User: The target is a carboxypeptidase regulatory-like domain-containing protein from Gemmatimonas.

Target sequence: MKAAAGLALLMGGCDMANCVAMPCPLPIAVEGVVTNAAGGPLPGLFVDVVAPFTTRVSCDATTGRCVVPGNAGNYTLRFGATGYQTVERSVSVARVRATTDCGCDAATTQQVSLTLVPL

Starting minibinder: GYEYLFSYFKDDKYTDYNLQAKDKDGNLKALANVERDENGKLVKISLNKIPDIKDELLEILKKEFKKHNIEFDEKLEKAVKEFLKKNQ

Computed backbone of the complex, before any changes:
Amino acid sequence: MKAAAGLALLMGGCDMANCVAMPCPLPIAVEGVVTNAAGGPLPGLFVDVVAPFTTRVSCDATTGRCVVPGNAGNYTLRFGATGYQTVERSVSVARVRATTDCGCDAATTQQVSLTLVPL
Amino acid sequence: GYEYLFSYFKDDKYTDYNLQAKDKDGNLKALANVERDENGKLVKISLNKIPDIKDELLEILKKEFKKHNIEFDEKLEKAVKEFLKKNQ
């Protein structure tokens, strides 16, 4: 870390709080297990992220596992499958501040378990 | 092509602006994280150079900030340009 500390001194005069160019991996914001009432698979299982951004994430229909990558934020999710009613869940994903000045923040992954009901 | 996903998150101390790219296979990748304190001071910037869009990264960031009515000031622009120059 001594070489990194020397570099930080070059970049961190009056701008020590300005960290630049750290590539950060995308955390896992939400991890879900979504099944039918019998605990079995759901055809075409997906999760729609409605907030804080808008996209659809494909899930593993066999295991019911849905993994939503993302940073800390307030998530609104809609889970669905072919022939089943959509279920909406809102979860708050807390920030985990890096322990180093220019480290990557993480997210407190939220676990969601639910059952979908047929149309 | 890439689908770009913009979001922000404010807690009591900081506001984070996050840009993600979704590729054709549906994989989400972090593209930028810009963090400002409560006074708007730039305190952290994280950029990911995805080869297919490295020459366009600055333009993409400007467009997404404008689309969401978020100021893209000269200090942030300088930092992005320095990152791109350094990582050619």

Structures and outcomes here come from a prediction model and its scoring, with nothing measured in a lab.

What does F9Y/K44A do?

Expert: It is predicted to be harmful, so the starting design remains the baseline. Binder Tyr9 lies against target Ala72, Gly73 and Arg95, as phenylalanine does. Ala44 loses lysine's salt bridge to target Asp105 and hydrogen bond to the Gly103 backbone, which is the likelier cause.

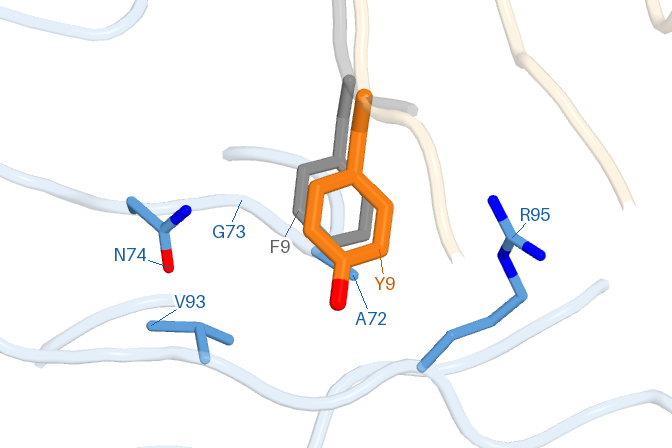
F9Y near target Ala72, Gly73 and Arg95, with the old side chain gray, the new one orange and target residues blue. Here and below, any dashes link polar atoms that lie close in one sampled model; the description keeps to bonds found in a majority of the models.

User: What about D11E?

Expert: This replacement is predicted to be harmless, but is not adopted. Either acid in this binder loop pairs with target Arg95, so the extra length seems unimportant.

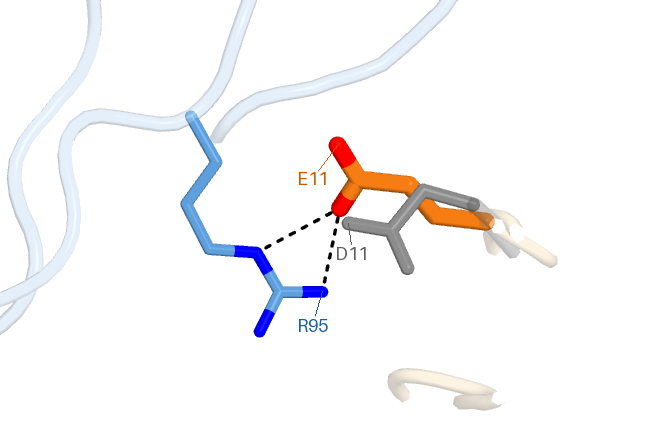
D11E beside target Arg95.

User: How does E3N/Y14E fare?

Expert: It is level with the baseline by the score and is set aside. Binder position 3 loses only marginal contacts. In strand 2, position 14 trades packing against target Arg97 for a salt bridge to Arg95, though near the negative Asp105. These changes may offset one another.

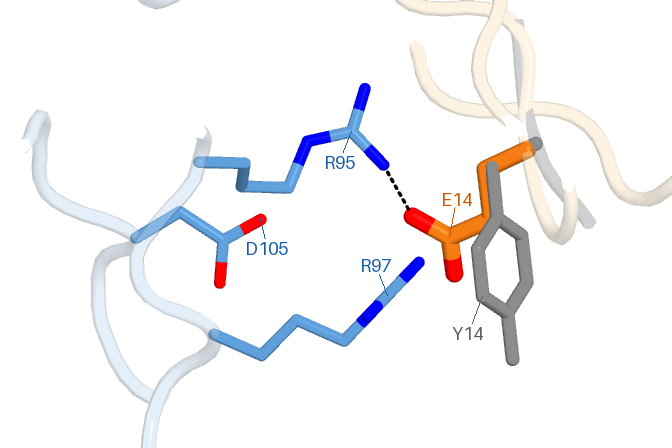
Y14E with target Arg95, Arg97 and Asp105.

User: And D11T/I45M?

Expert: The candidate is a comparable predicted binder, and the baseline stays. Binder Thr11 loses the salt bridge to target Arg95, while Met45 in strand 4 loses backbone hydrogen bonds to target Cys19 and Ala21. Binder Tyr14 and Glu35 now engage that arginine, perhaps compensating.

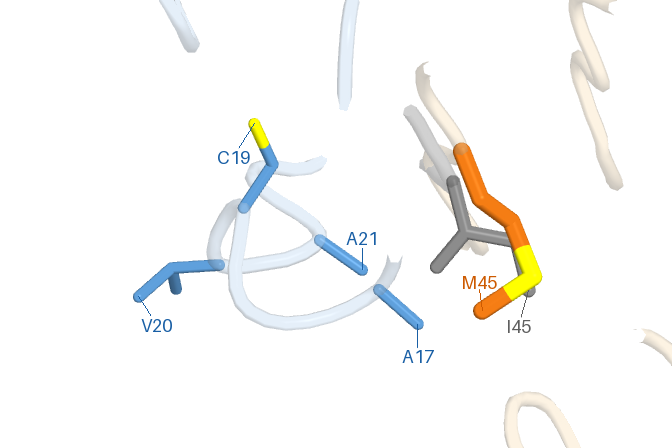
I45M with target Ala17, Cys19, Val20 and Ala21.

User: What happens with Q20S?

Expert: It is predicted to be harmless, without displacing the baseline. Binder Gln20 in strand 2 rests on target Leu26 and Phe53, whereas serine only grazes Leu26. Binder Leu28 picks up contact with that leucine, possibly covering the loss.

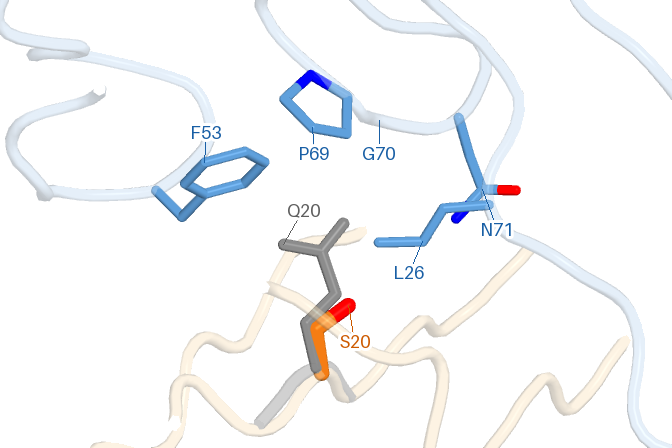
Q20S near target Leu26, Phe53 and Pro69.

User: How about K22R/F83H?

Expert: This is a poorer predicted binder and is dropped. Binder Arg22 keeps lysine's hydrogen bond to the target's Arg56 backbone but loses the one to Thr55. In helix 2, binder position 83 shifts from target Ala21 to Val20. Either replacement could be responsible.

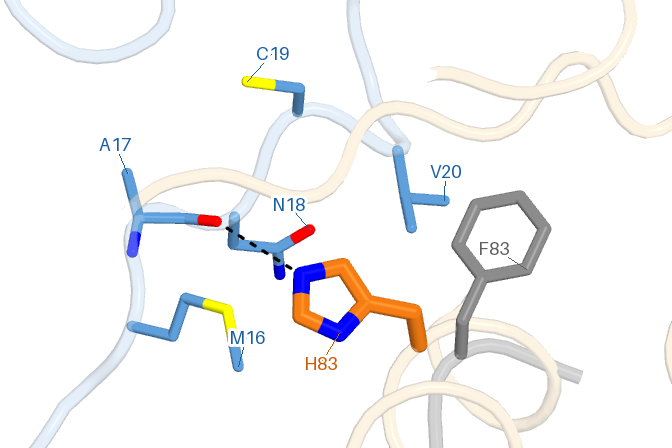
F83H near target Cys19 and Val20, with the old binder laid onto the new pose.

User: What does K44V do?

Expert: By the score it is inferior, so lysine stays. Valine in binder strand 4 merely brushes target Cys19, losing the bonds to Gly103 and Asp105. This lone replacement suggests that the position needs length and positive charge.

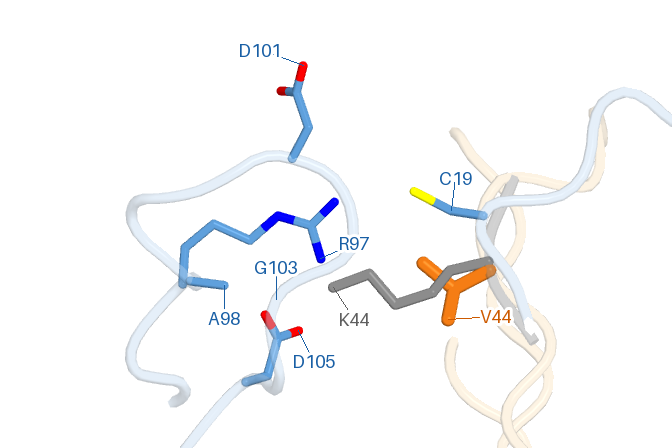
K44V with target Cys19, Gly103 and Asp105.

User: And E3R/K44N?

Expert: The pair is predicted to be harmful and is discarded. Binder position 3 stays peripheral. Asn44 loses the links to target Gly103 and Asp105, and binder Ile45 loses its backbone bond to target Cys19. A short, neutral amide apparently cannot stand in for lysine.

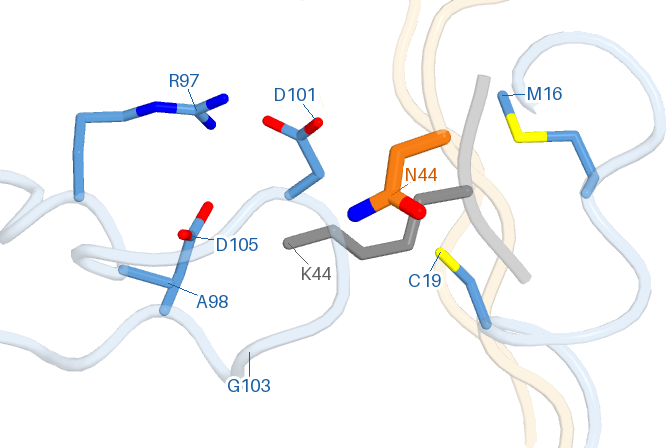
K44N with target Met16, Asp101, Gly103 and Asp105.

User: What about D16E/K44R?

Expert: The score is about even, leaving the baseline in place. Binder Glu16 pairs with target Arg95, as aspartate does. Arg44 loses the bond to target Gly103 but keeps the Asp105 salt bridge, which supports charge as the important feature here.

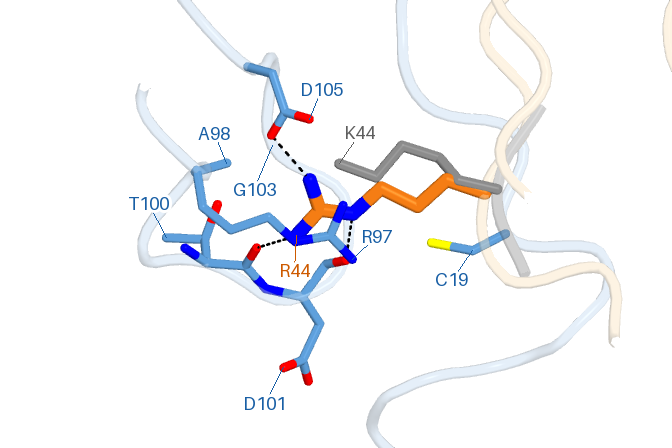
K44R with target Arg97, Gly103 and Asp105.

User: How does F9K/I45F do?

Expert: It is a far poorer predicted binder and is rejected. In binder strand 1, Lys9 retains target Gly73 but loses Ala72 and Arg95, and brings positive charge toward that arginine. Binder Phe45 loses the backbone bond to target Cys19 and the packing against Val20. Both replacements may contribute.

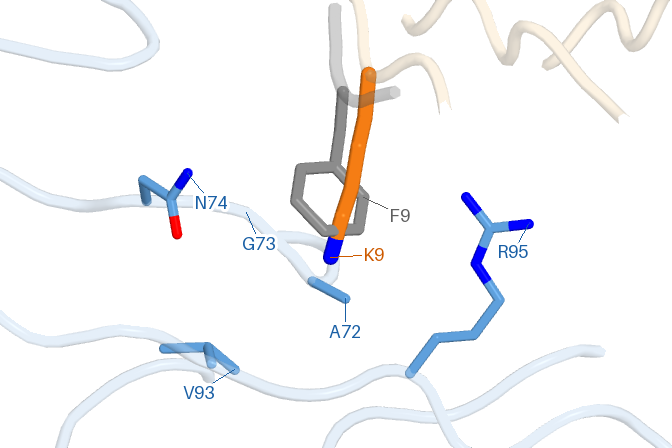
F9K with target Ala72, Gly73 and Arg95.

User: What is the effect of L5Y?

Expert: It is inferior by the score, so leucine remains. Tyrosine in binder strand 1 keeps the contacts with target Phe53 and Thr55, reaches Thr54 and hydrogen-bonds to Thr55. These added contacts do not explain the decline.

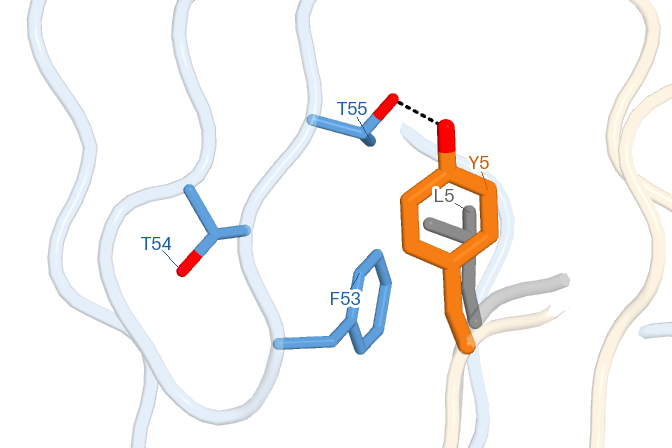
L5Y with target Phe53, Thr54 and Thr55.

User: And L28M?

Expert: It is predicted to be helpful and becomes the baseline. Both side chains, in binder strand 3, sit against target Pro69. Binder Glu3 gains a hydrogen bond to target Thr55, and binder Gln20 gains one to the target's Pro69 backbone. Flexible methionine may let the sheet settle more favorably.

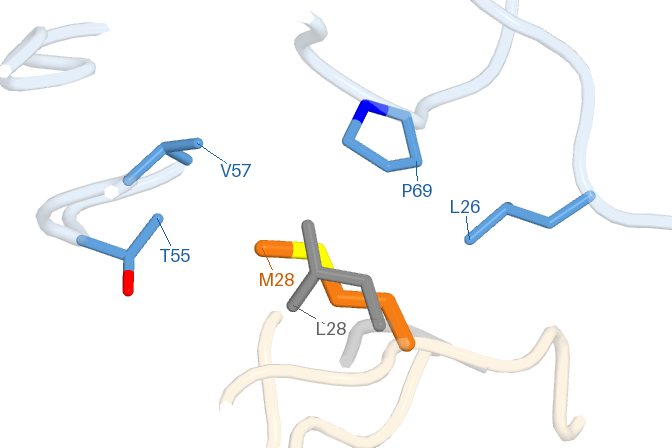
L28M near target Leu26, Val57 and Pro69.

User: What does F6E/L47M do?

Expert: Against the new baseline it is a poorer predicted binder, and is dropped. Binder position 6 skims target Pro52 and Phe53 either way. Met47, where leucine has little contact, gains packing on target Ala21 and a backbone bond to Met22. The contacts leave this outcome unexplained.

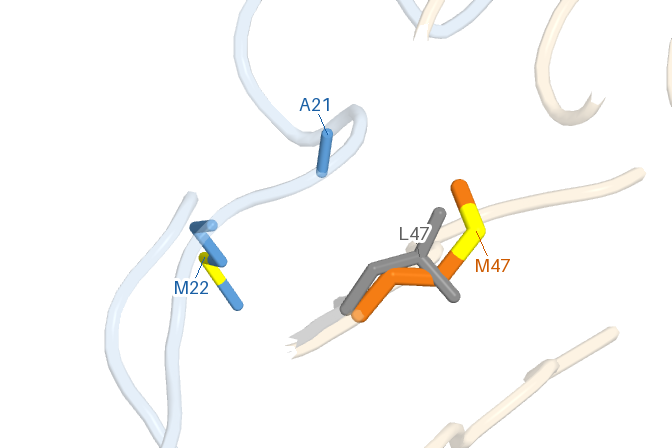
L47M with target Ala21 and Met22.

User: How about N18Y/Q20I?

Expert: This candidate is superior by the score, and both strand 2 replacements join L28M in the baseline. Binder Tyr18 lies against target Asn71, as asparagine does. Ile20 gives up a hydrogen bond to target Pro69 but keeps Leu26 and Phe53, and binder Met28 now reaches that phenylalanine too. A more hydrophobic cluster may suit this patch, though neither replacement can be credited alone.

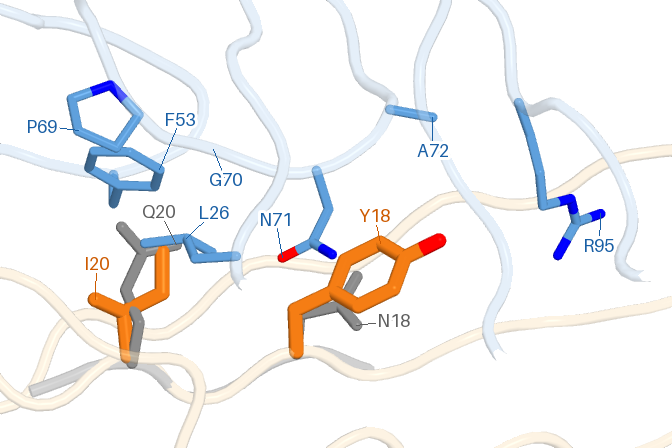
N18Y/Q20I with target Leu26, Phe53, Pro69 and Asn71.

User: What happens with E35P?

Expert: It is predicted to be harmless, but is not carried forward. Proline in binder strand 3 loses the salt bridges to target Arg95 and Arg97, while removing a negative charge near Asp105. Binder Asp16 now pairs with target Arg97, so the acids may be partly redundant.

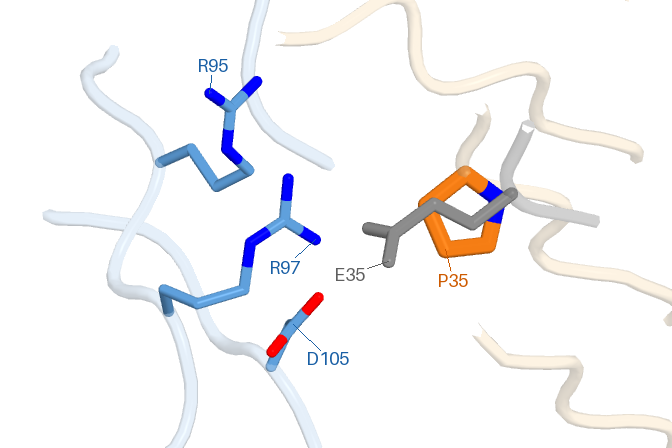
E35P with target Arg95, Arg97 and Asp105.

User: And L5E/M28E?

Expert: It is far inferior by the score and is rejected. In the baseline, binder Leu5 and Met28 together cover target Phe53, Thr55 and Pro69. With glutamates there, the binder cannot be placed reliably, so new contacts are unknown. Burying charges on this largely nonpolar surface is probably costly.

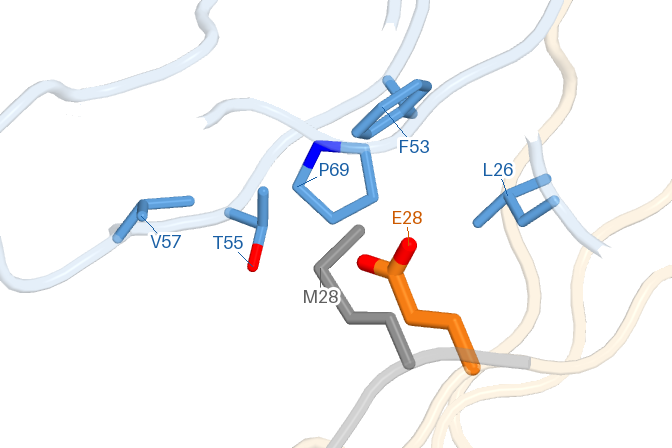
M28E with target Leu26, Phe53 and Pro69.

User: What about D11N/L47F?

Expert: The pair is predicted to be harmful, and the baseline holds. Binder Asn11 loses the salt bridge to target Arg95, and binder Phe9 slips off target Ala72 and Arg95. Position 47 stays marginal. Since D11T/I45M tolerates losing that bridge, the disturbed packing may matter more.

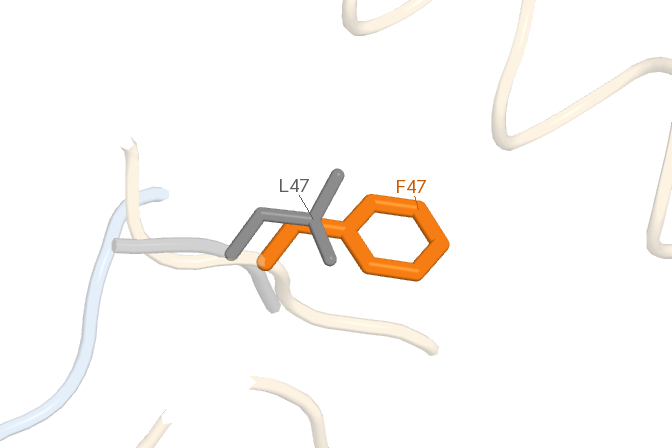
L47F, with no target residue close enough to be drawn.

User: How does Y18L/N48G fare?

Expert: It is a poorer predicted binder and is not kept. Binder Leu18 retains target Asn71 and adds Leu26, while Gly48 loses most contact with target Pro23. Binder Phe9 and Asp16 both let go of target Arg95. Those losses, or glycine loosening strand 4, could account for it.

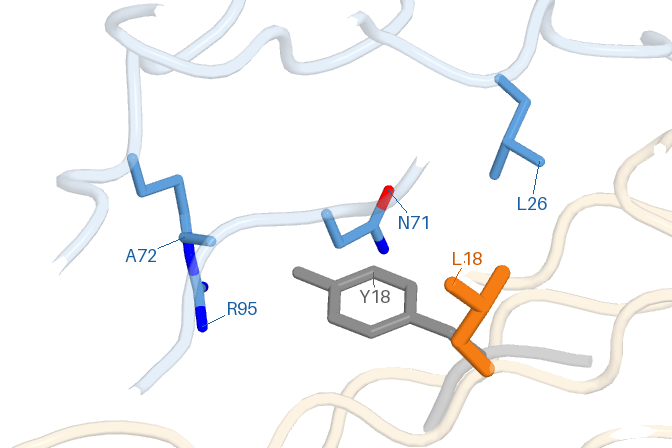
Y18L with target Leu26, Asn71 and Arg95.

User: Which design is best overall, and what does this target want?

Expert: The best carries N18Y/Q20I/L28M and is a better predicted binder than the start, with a confidently modelled interface.

Final sequence: GYEYLFSYFKDDKYTDYYLIAKDKDGNMKALANVERDENGKLVKISLNKIPDIKDELLEILKKEFKKHNIEFDEKLEKAVKEFLKKNQ

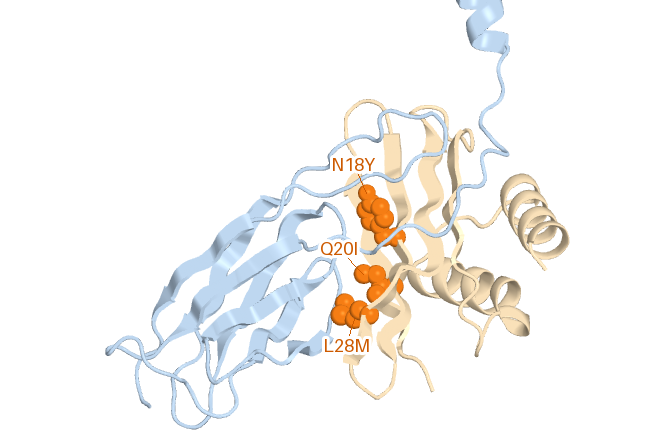
The final complex, with the target pale blue, the binder pale orange and side chains that differ from the start as orange spheres.

The predictions favor nonpolar side chains at binder positions 5, 20 and 28, here leucine, isoleucine and methionine, over target Leu26, Phe53 and Pro69. They also favor a long, positive residue at binder position 44, facing target Asp105.

The best design places Tyr18 against target Asn71 and Phe9 against target Ala72, Gly73 and Arg95. Its Lys22 bonds to target Thr55 and Arg56, and its Ile45 backbone pairs with target Cys19 and Ala21. None of these binder positions is varied alone, so their individual weight is uncertain. Binder acids at 11, 16 and 35 complement the target's arginines, with some room for change.

The predictions argue against short, neutral residues at binder position 44, tyrosine at 5, and above all the combinations F9K/I45F and L5E/M28E, both of which put charge where nonpolar side chains pack.